# A minibinder against a maleate isomerase family protein

A tryptophan sits on a helix of our target, with small and aliphatic side chains nearby and loops on either side. The protein is a member of the maleate cis-trans isomerase family from Actinomycetes, and its partner here was a 75-residue minibinder. Every structure, and every gain, loss or tie in binding, was a computational estimate rather than a measurement.

Target sequence: MATGAEACERALKLYGARRIGVVTPYQPIGDANVVRFFGEIGFEVTKIEGLKCPTAVSIAHVTEDELRRAILAVDGPEVDAIVQCGTNLSMVRLADEAERWLGKPVIAINAATWWMALRENGIREKVYGAGSLLREY

Starting binder: MKEEIKKIVDEYAEEVRKEEIEDELLEKLLDIAYEILMKQFEEEEESGGFYPIDPEQMVKANFDDMEFIYDQLKR

Predicted complex (target, then binder):
Amino acid sequence: MATGAEACERALKLYGARRIGVVTPYQPIGDANVVRFFGEIGFEVTKIEGLKCPTAVSIAHVTEDELRRAILAVDGPEVDAIVQCGTNLSMVRLADEAERWLGKPVIAINAATWWMALRENGIREKVYGAGSLLREY
Amino acid sequence: MKEEIKKIVDEYAEEVRKEEIEDELLEKLLDIAYEILMKQFEEEEESGGFYPIDPEQMVKANFDDMEFIYDQLKR
């Protein structure tokens, strides 16, 4: 049974990541909770970019350009992997693209969730175009 | 909220099924999508809405991802 938080934890452990950049659609209080969560499970959030969406509905209106900027803002030489939070906002294809720009994992929460669910259900075929989790593992 | 979400999911599943008849992979992916969504909304209900979620947009995002995955697996 898959949840986004569990899926992200499994994915980050699989990559051997320790220091991560995080993109969220949240306000500062939501961002703080995300930092606390990852810290409690053993990952250091070195940078977080909260897009400060004013409502849940507005999360789906975040543009790809805004997401590209946020991804770049949280990247750095110290960052092992990037995680995108927010299940309303599908970023699976953009995350796949961003991995080619950056040469490191970019984990969309929905891609991690689907990855864990597929493998737990015995679907082991690799999926292309949706990030390295689904392509390689 | 569970009744509303189930109705939204059923509507999306019906549209997806109209394109493919008796596809075992599609049916399994639809079951998985349903389990993911019901668990996510259950988690949201238990948290008191700490991370804002819009039901329609979350279901749509999940089904868009499921359909993309299905298309890649069929090819």

In the starting model, the binder's second and third helices flanked that tryptophan, Trp114, while the loop between them lay near target Tyr26 and Ala56. A script chose the substitutions, and each design was built on and compared with the best so far, which we will call the reference.

## Lys28→Arg, Pro52→Leu and Gln57→Asn

With Lys28→Arg, Pro52→Leu and Gln57→Asn, the binder was predicted to hold more tightly than the start. In the binder's loop, Pro52 had touched only target Ala56. Leucine also reached Tyr26 and Ile59, and its backbone hydrogen-bonded to target Asn88, which proline, lacking an amide hydrogen, is less equipped to do. Arg28 kept the lysine's bond to the backbone of target Asn121, while Asn57 gave up a bond to target Val57. Leucine was the plausible contributor, though it was not tested alone. This design became the reference.

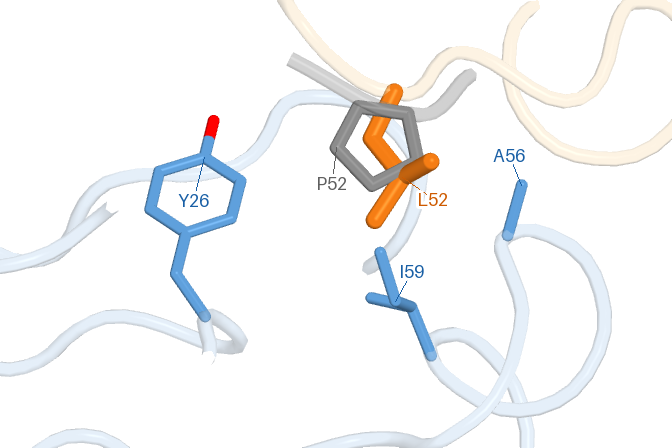
Pro52→Leu beside target Tyr26, Ala56 and Ile59, with the old side chain in gray, the new one in orange and target residues in blue. In every panel, a dashed line is a polar contact in that particular model; only those that persist from model to model count as bonds in the text.

## Glu43→Ile, Asp54→Glu and Ile69→Leu

The variant carrying Glu43→Ile, Asp54→Glu and Ile69→Leu showed reduced binding in the model. On the third helix, Ile69 had rested against target Trp114, Leu118 and Val127; leucine, the same size but branched differently, retained only Trp114. Ile43 could not keep the glutamate's hydrogen bonds to target Thr3, and position 54 lost its backbone bond to target Asn88. Any of these could have mattered, and the reference stayed.

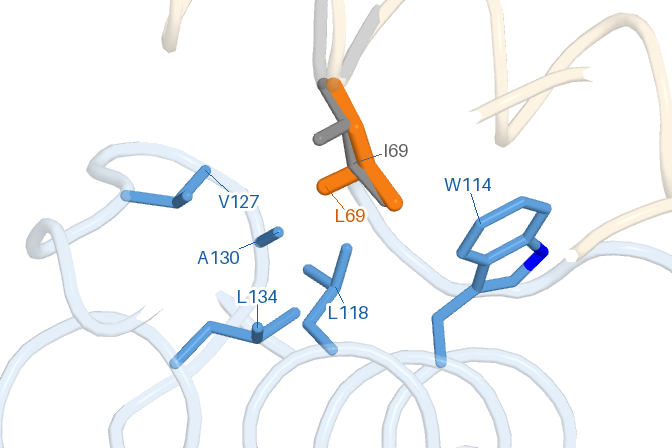
Ile69→Leu with target Trp114, Leu118 and Val127.

## Ala61→Tyr, Ile69→Pro and Leu73→Ile

Ala61→Tyr, Ile69→Pro and Leu73→Ile were evaluated together and hurt predicted binding badly. No reliable bound arrangement emerged, so we can only infer why. All three lay on the binder's third helix, which proline could have disrupted, and tyrosine may have been too bulky where alanine had just grazed the target's loop around Asn88.

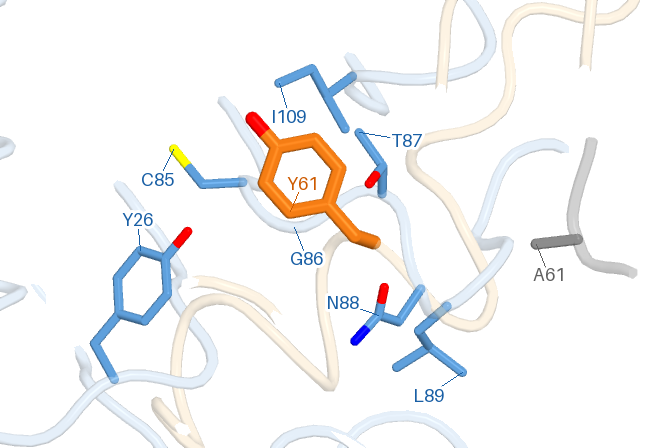
Ala61→Tyr laid onto the earlier design's pose, near target Thr87, Asn88 and Leu89.

## Ile5→Phe

After Ile5→Phe, the predicted affinity was higher. This position lay on the binder's first helix, and neither side chain made lasting contact with the target, so the contacts did not explain the gain. A change in the binder's own packing is one possibility. Phe5 was carried forward.

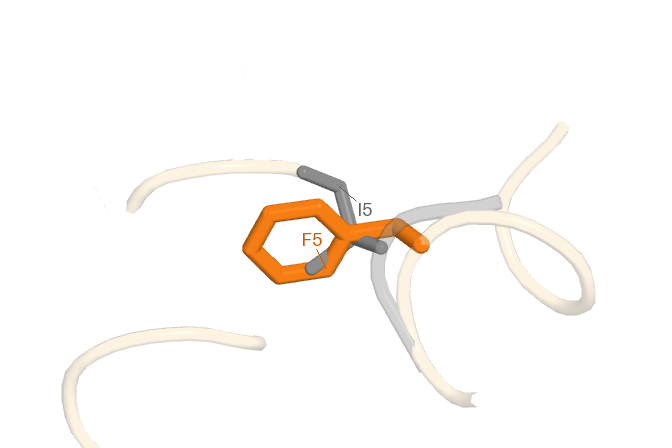
Ile5→Phe, with no target residue close enough to draw.

## Gln40→Pro, Ile53→Tyr and Phe68→Tyr

For Gln40→Pro, Ile53→Tyr and Phe68→Tyr, the prediction was weaker binding. Tyr68 kept the phenylalanine's contacts with target Arg93, Gly129 and Ala130, and added Val92 and a hydrogen bond to the Gly129 backbone. Tyr53, like the isoleucine, hardly met the target. Pro40, however, sat within the second helix, and nearby binder Glu43 lost its bonds to target Thr3. A distorted helix may have outweighed the new contacts, and the design was dropped.

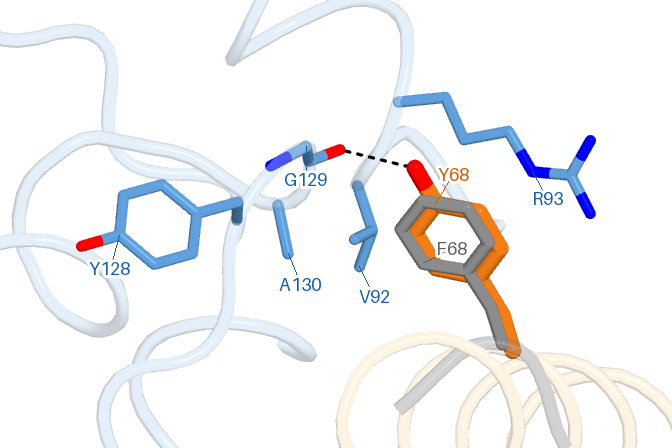
Phe68→Tyr with target Val92, Arg93, Gly129 and Ala130.

## Phe50→Glu, Leu52→Pro and Asn62→Gln

With Phe50→Glu, Leu52→Pro and Asn62→Gln, computed affinity fell below the reference. Glu50 traded packing against target Asn33 for a hydrogen bond to it and a salt bridge to Arg36. Gln62 exchanged packing on target Trp114 for bonds to that residue and Asn110. But restoring proline lost target Ile59, and the binder loop's backbone bonds to Asn88 disappeared. That fitted the idea that leucine had helped, and the new polar contacts did not rescue the design.

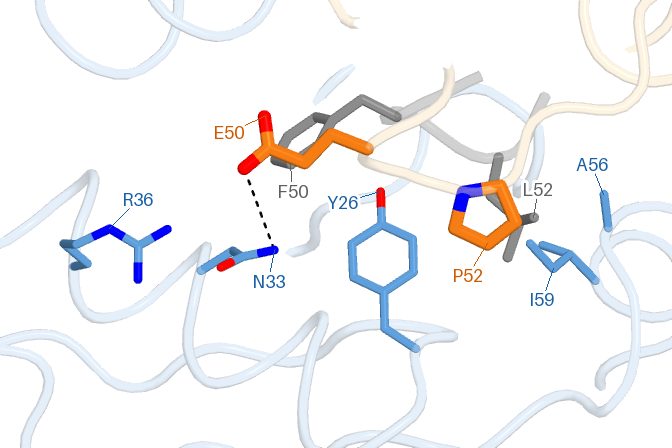
Leu52→Pro and Phe50→Glu with target Tyr26, Asn33, Arg36, Ala56 and Ile59.

## Glu43→Asp, Met58→Ala and Leu73→Asn

The binder with Glu43→Asp, Met58→Ala and Leu73→Asn was predicted to be much looser. Asp43 still bonded to the backbone of target Thr3, though no longer to its side chain. On the third helix, Met58 had lain against target Thr87, and Leu73 against Glu125 and Val127; their replacements scarcely reached these partners. Losing nonpolar contact at both ends of that helix was a likely cost.

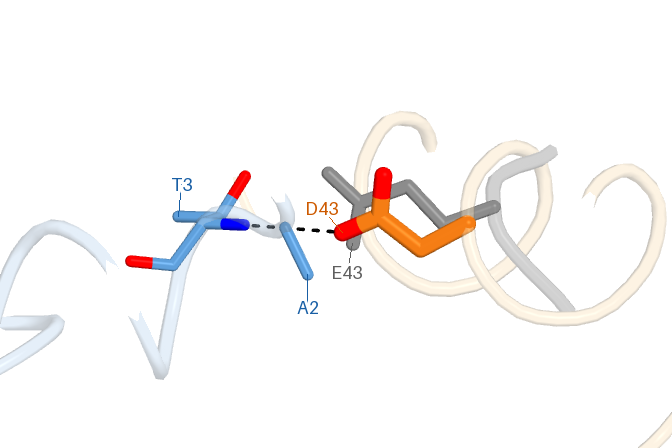
Glu43→Asp beside target Ala2 and Thr3.

## Ile21→Gly, Ala61→Ile and Asp65→Ile

The Ile21→Gly, Ala61→Ile and Asp65→Ile variant showed improved binding in the model. Ile61 settled against target Asn88 and Ser90, which alanine had only brushed. Asp65 had hydrogen-bonded to target Ser90 and Asn110; isoleucine surrendered those bonds, kept Val92, and packed against Asn110 and Trp114. Burying a carboxylate costs hydration energy, so a nonpolar side chain may have suited this spot better. Gly21 lay in a loop and, like the isoleucine it replaced, made no steady contact. The three were carried forward together, their shares unresolved.

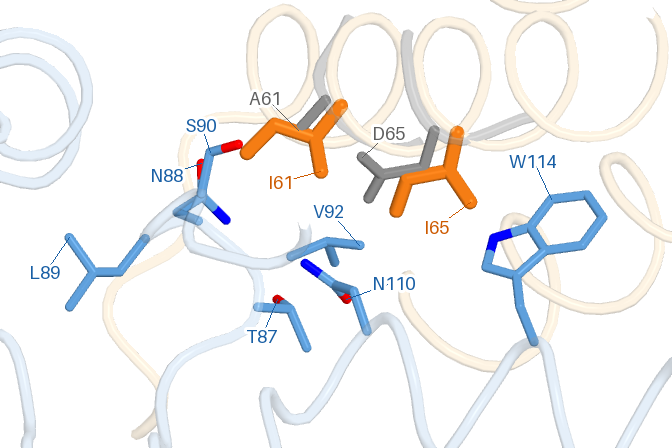
Asp65→Ile and Ala61→Ile with target Asn88, Ser90, Val92, Asn110 and Trp114.

## Glu35→Arg, Lys39→Gln and Tyr51→Glu

Taken together, Glu35→Arg, Lys39→Gln and Tyr51→Glu neither helped nor hurt predicted binding. All three original residues had been marginal to the interface. Arg35 gained a hydrogen bond to target Asn121 and Gln39 one to Thr3, while Glu51 lost touch with the target. Bonds at the rim compete with water, which may be why they brought no net gain. The reference stood.

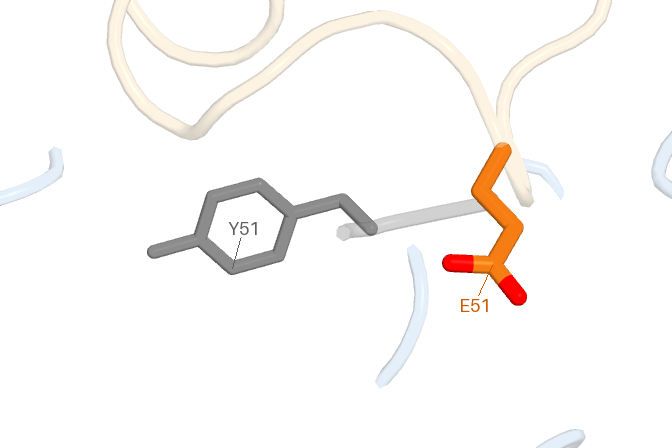
Tyr51→Glu with the old binder laid onto the new pose and no target residue close enough to draw.

## Glu19→Lys, Met66→Ala and Phe68→Asp

After Glu19→Lys, Met66→Ala and Phe68→Asp, the expected affinity was about the same. Position 19 made no steady contact either way, and Ala66 still met target Trp114. Phe68 had covered target Arg93 and the stretch from Val127 to Ala130, and aspartate abandoned nearly all of that. A broad contact was apparently not an essential one, but the reference was kept.

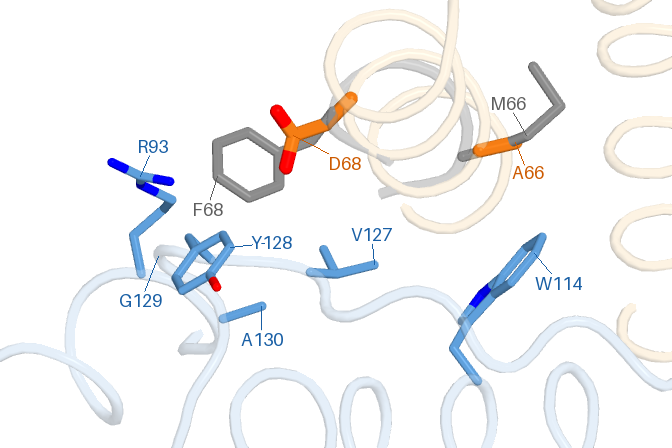
Phe68→Asp and Met66→Ala with target Arg93, Trp114 and Val127 through Ala130.

## Lys39→Leu, Ile53→Leu and Ile69→Phe

For Lys39→Leu, Ile53→Leu and Ile69→Phe, the prediction was a large loss of binding. The model could not place the binder with confidence. Lys39 had only skimmed target Thr3, and Ile53 had leaned on Asn88. A rigid ring may have fitted poorly where Ile69 had nestled among target Trp114, Leu118 and Val127, although this design could not isolate that effect.

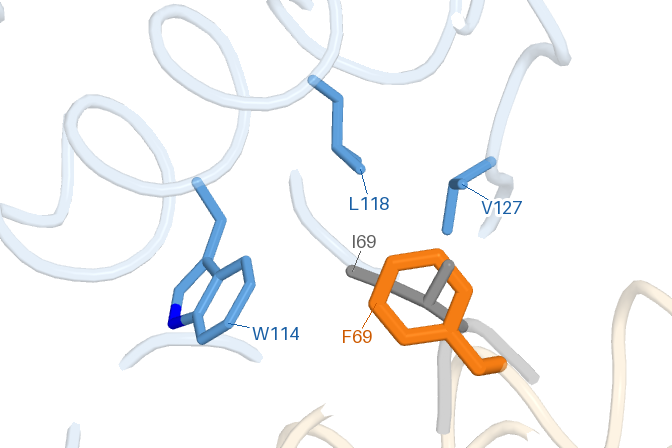
Ile69→Phe with target Trp114, Leu118 and Val127.

## Glu43→Asp, Asp54→Arg and Phe68→Asn

With Glu43→Asp, Asp54→Arg and Phe68→Asn, computed affinity stayed level, and the reference remained. Asp43 again kept only the backbone bond to target Thr3. Arg54 held on to target Val57 but lost Ala56 and the bond to Asn88, while Asn68 barely reached target Tyr128. Binder Phe50 and Tyr51 picked up target Ala56, perhaps compensating. Once more, the ring at position 68 seemed dispensable.

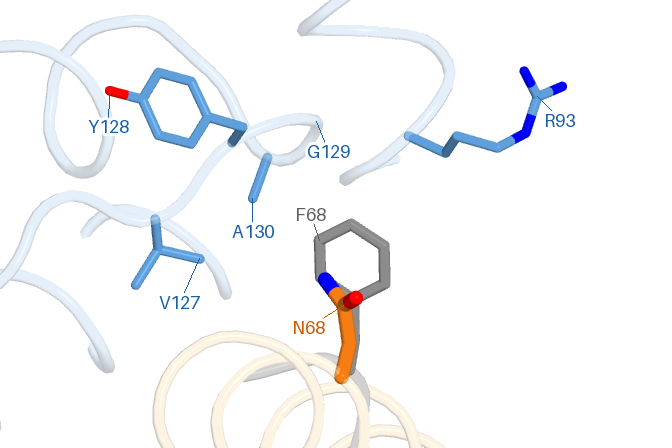
Phe68→Asn with target Arg93 and Val127 through Ala130.

## Ile69→Trp

With Ile69→Trp alone, the binder was predicted to be looser. The indole kept target Leu118 and Val127 and reached Ile123 and Glu125, but it lost Trp114. Here the decline belonged to a single substitution. Together with the leucine design, it suggested that this spot needed a particular shape, and that extra hydrophobic bulk was no substitute.

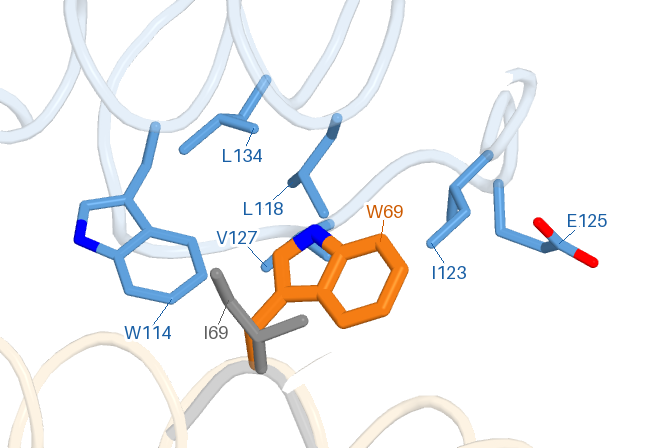
Ile69→Trp with target Trp114, Leu118, Ile123, Glu125 and Val127.

## Ile32→Phe, Phe50→His and Ile69→His

The Ile32→Phe, Phe50→His and Ile69→His variant showed sharply reduced binding in the model. No dependable complex was found. Ile32 and Ile69 had both rested on target Trp114, from different helices, so two rings may have crowded it, with histidine also bringing polarity to a nonpolar patch. The effect of replacing Phe50, which had touched target Asn33, could not be separated.

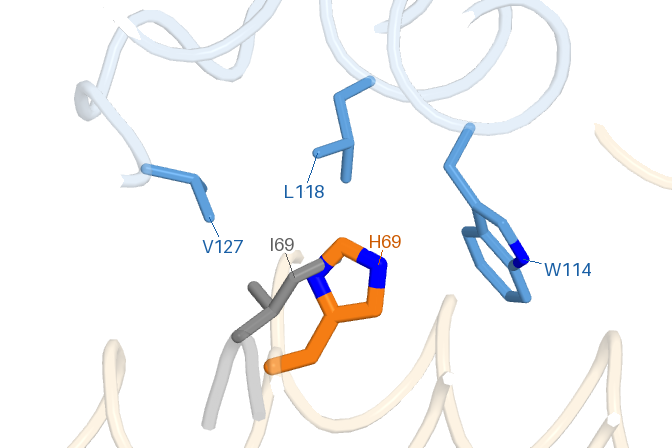
Ile69→His with target Trp114, Leu118 and Val127.

## Glu43→Leu, Ile53→Thr and Asp54→Gln

Evaluated together, Glu43→Leu, Ile53→Thr and Asp54→Gln made no clear difference to predicted binding. Leu43 touched target Thr3 without hydrogen bonds, Thr53 let go of Asn88, and Gln54 kept Ala56 and Val57 but lost the backbone bond to Asn88. The reference stayed. Similar losses at positions 43 and 54 had accompanied Ile69→Leu, which now looked the likelier cause of that earlier decline.

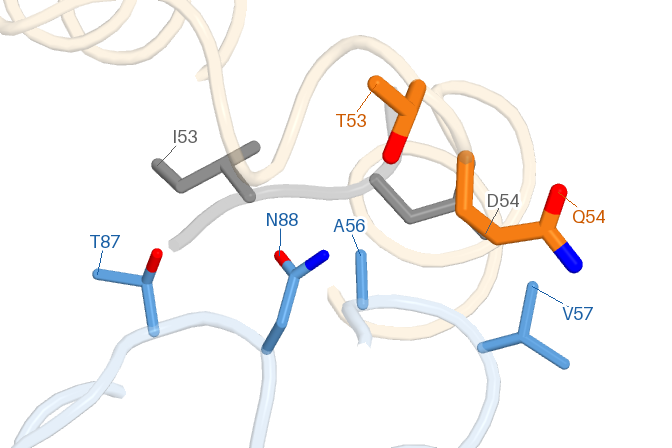
Asp54→Gln and Ile53→Thr with target Ala56, Val57, Thr87 and Asn88.

## Phe50→Trp

After Phe50→Trp, the modelled affinity was essentially unchanged. Phenylalanine in the binder's loop had packed against target Asn33, whereas the larger ring only grazed it. That contact probably contributed little, and the substitution was not kept.

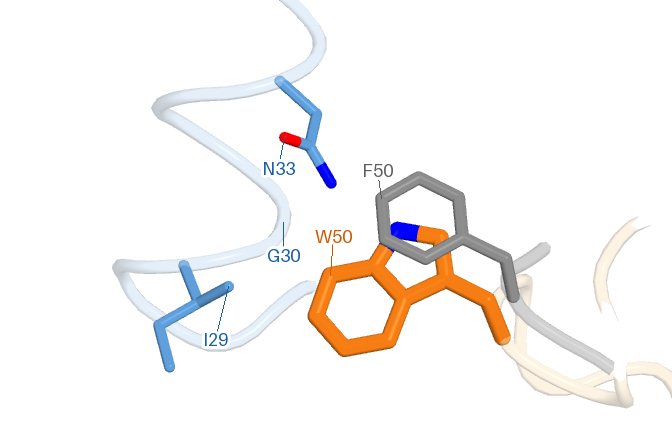
Phe50→Trp near target Ile29, Gly30 and Asn33.

## Glu43→Asp

For Glu43→Asp on its own, the prediction was no real change in binding, and the reference stood. The shorter side chain lost its contact with target Ala2 and its hydrogen bonds to Thr3, apparently at little cost. This pointed to Met58→Ala, Leu73→Asn or both as the source of the earlier large drop, though that design had been built on an older reference.

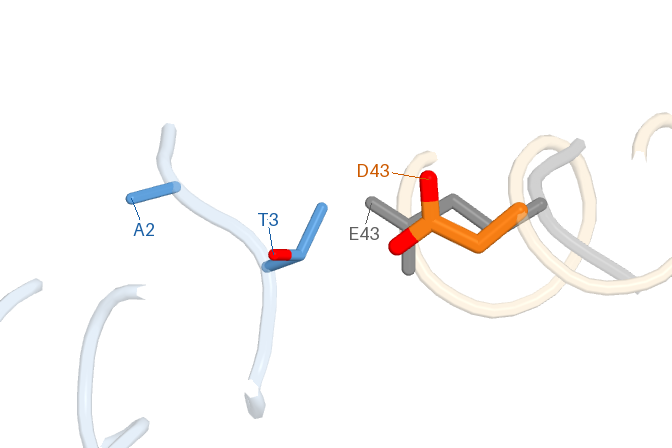
Glu43→Asp with target Ala2 and Thr3.

## What the target wanted

The best design combined Ile5→Phe, Ile21→Gly, Lys28→Arg, Pro52→Leu, Gln57→Asn, Ala61→Ile and Asp65→Ile. It was predicted to bind far better than the start, with a confidently modelled interface.

Final binder: MKEEFKKIVDEYAEEVRKEEGEDELLERLLDIAYEILMKQFEEEEESGGFYLIDPENMVKINFDIMEFIYDQLKR

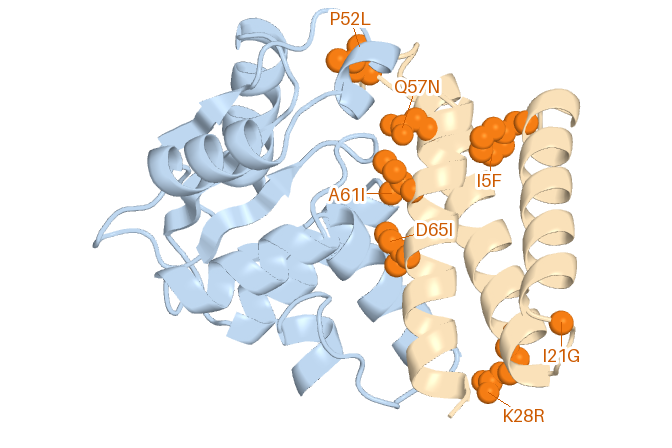
The final complex, with the target in pale blue, the binder in pale orange and side chains that differ from the start as orange spheres.

The predictions favored a close-fitting nonpolar cover for target Trp114, supplied by binder Ile32, Ala33, Ile36, Ile65 and Ile69. Position 69 looked the most exacting: every design that replaced its isoleucine fared worse, although only tryptophan was tested alone. Improved designs also brought in Ile61 against target Asn88 and Ser90, and Leu52 against target Tyr26, Ala56 and Ile59, each in company with other substitutions. Binder Met58 and Leu73 seemed worth retaining, and Phe5 helped for reasons the interface did not reveal.

The models were more tolerant at binder positions 43, 54 and 68, and extra hydrogen bonds at the rim brought no evident benefit. They argued against proline within the contacting helices and against large rings at positions 61 and 69. Above all, they favored medium-sized, branched aliphatic side chains around the target's tryptophan.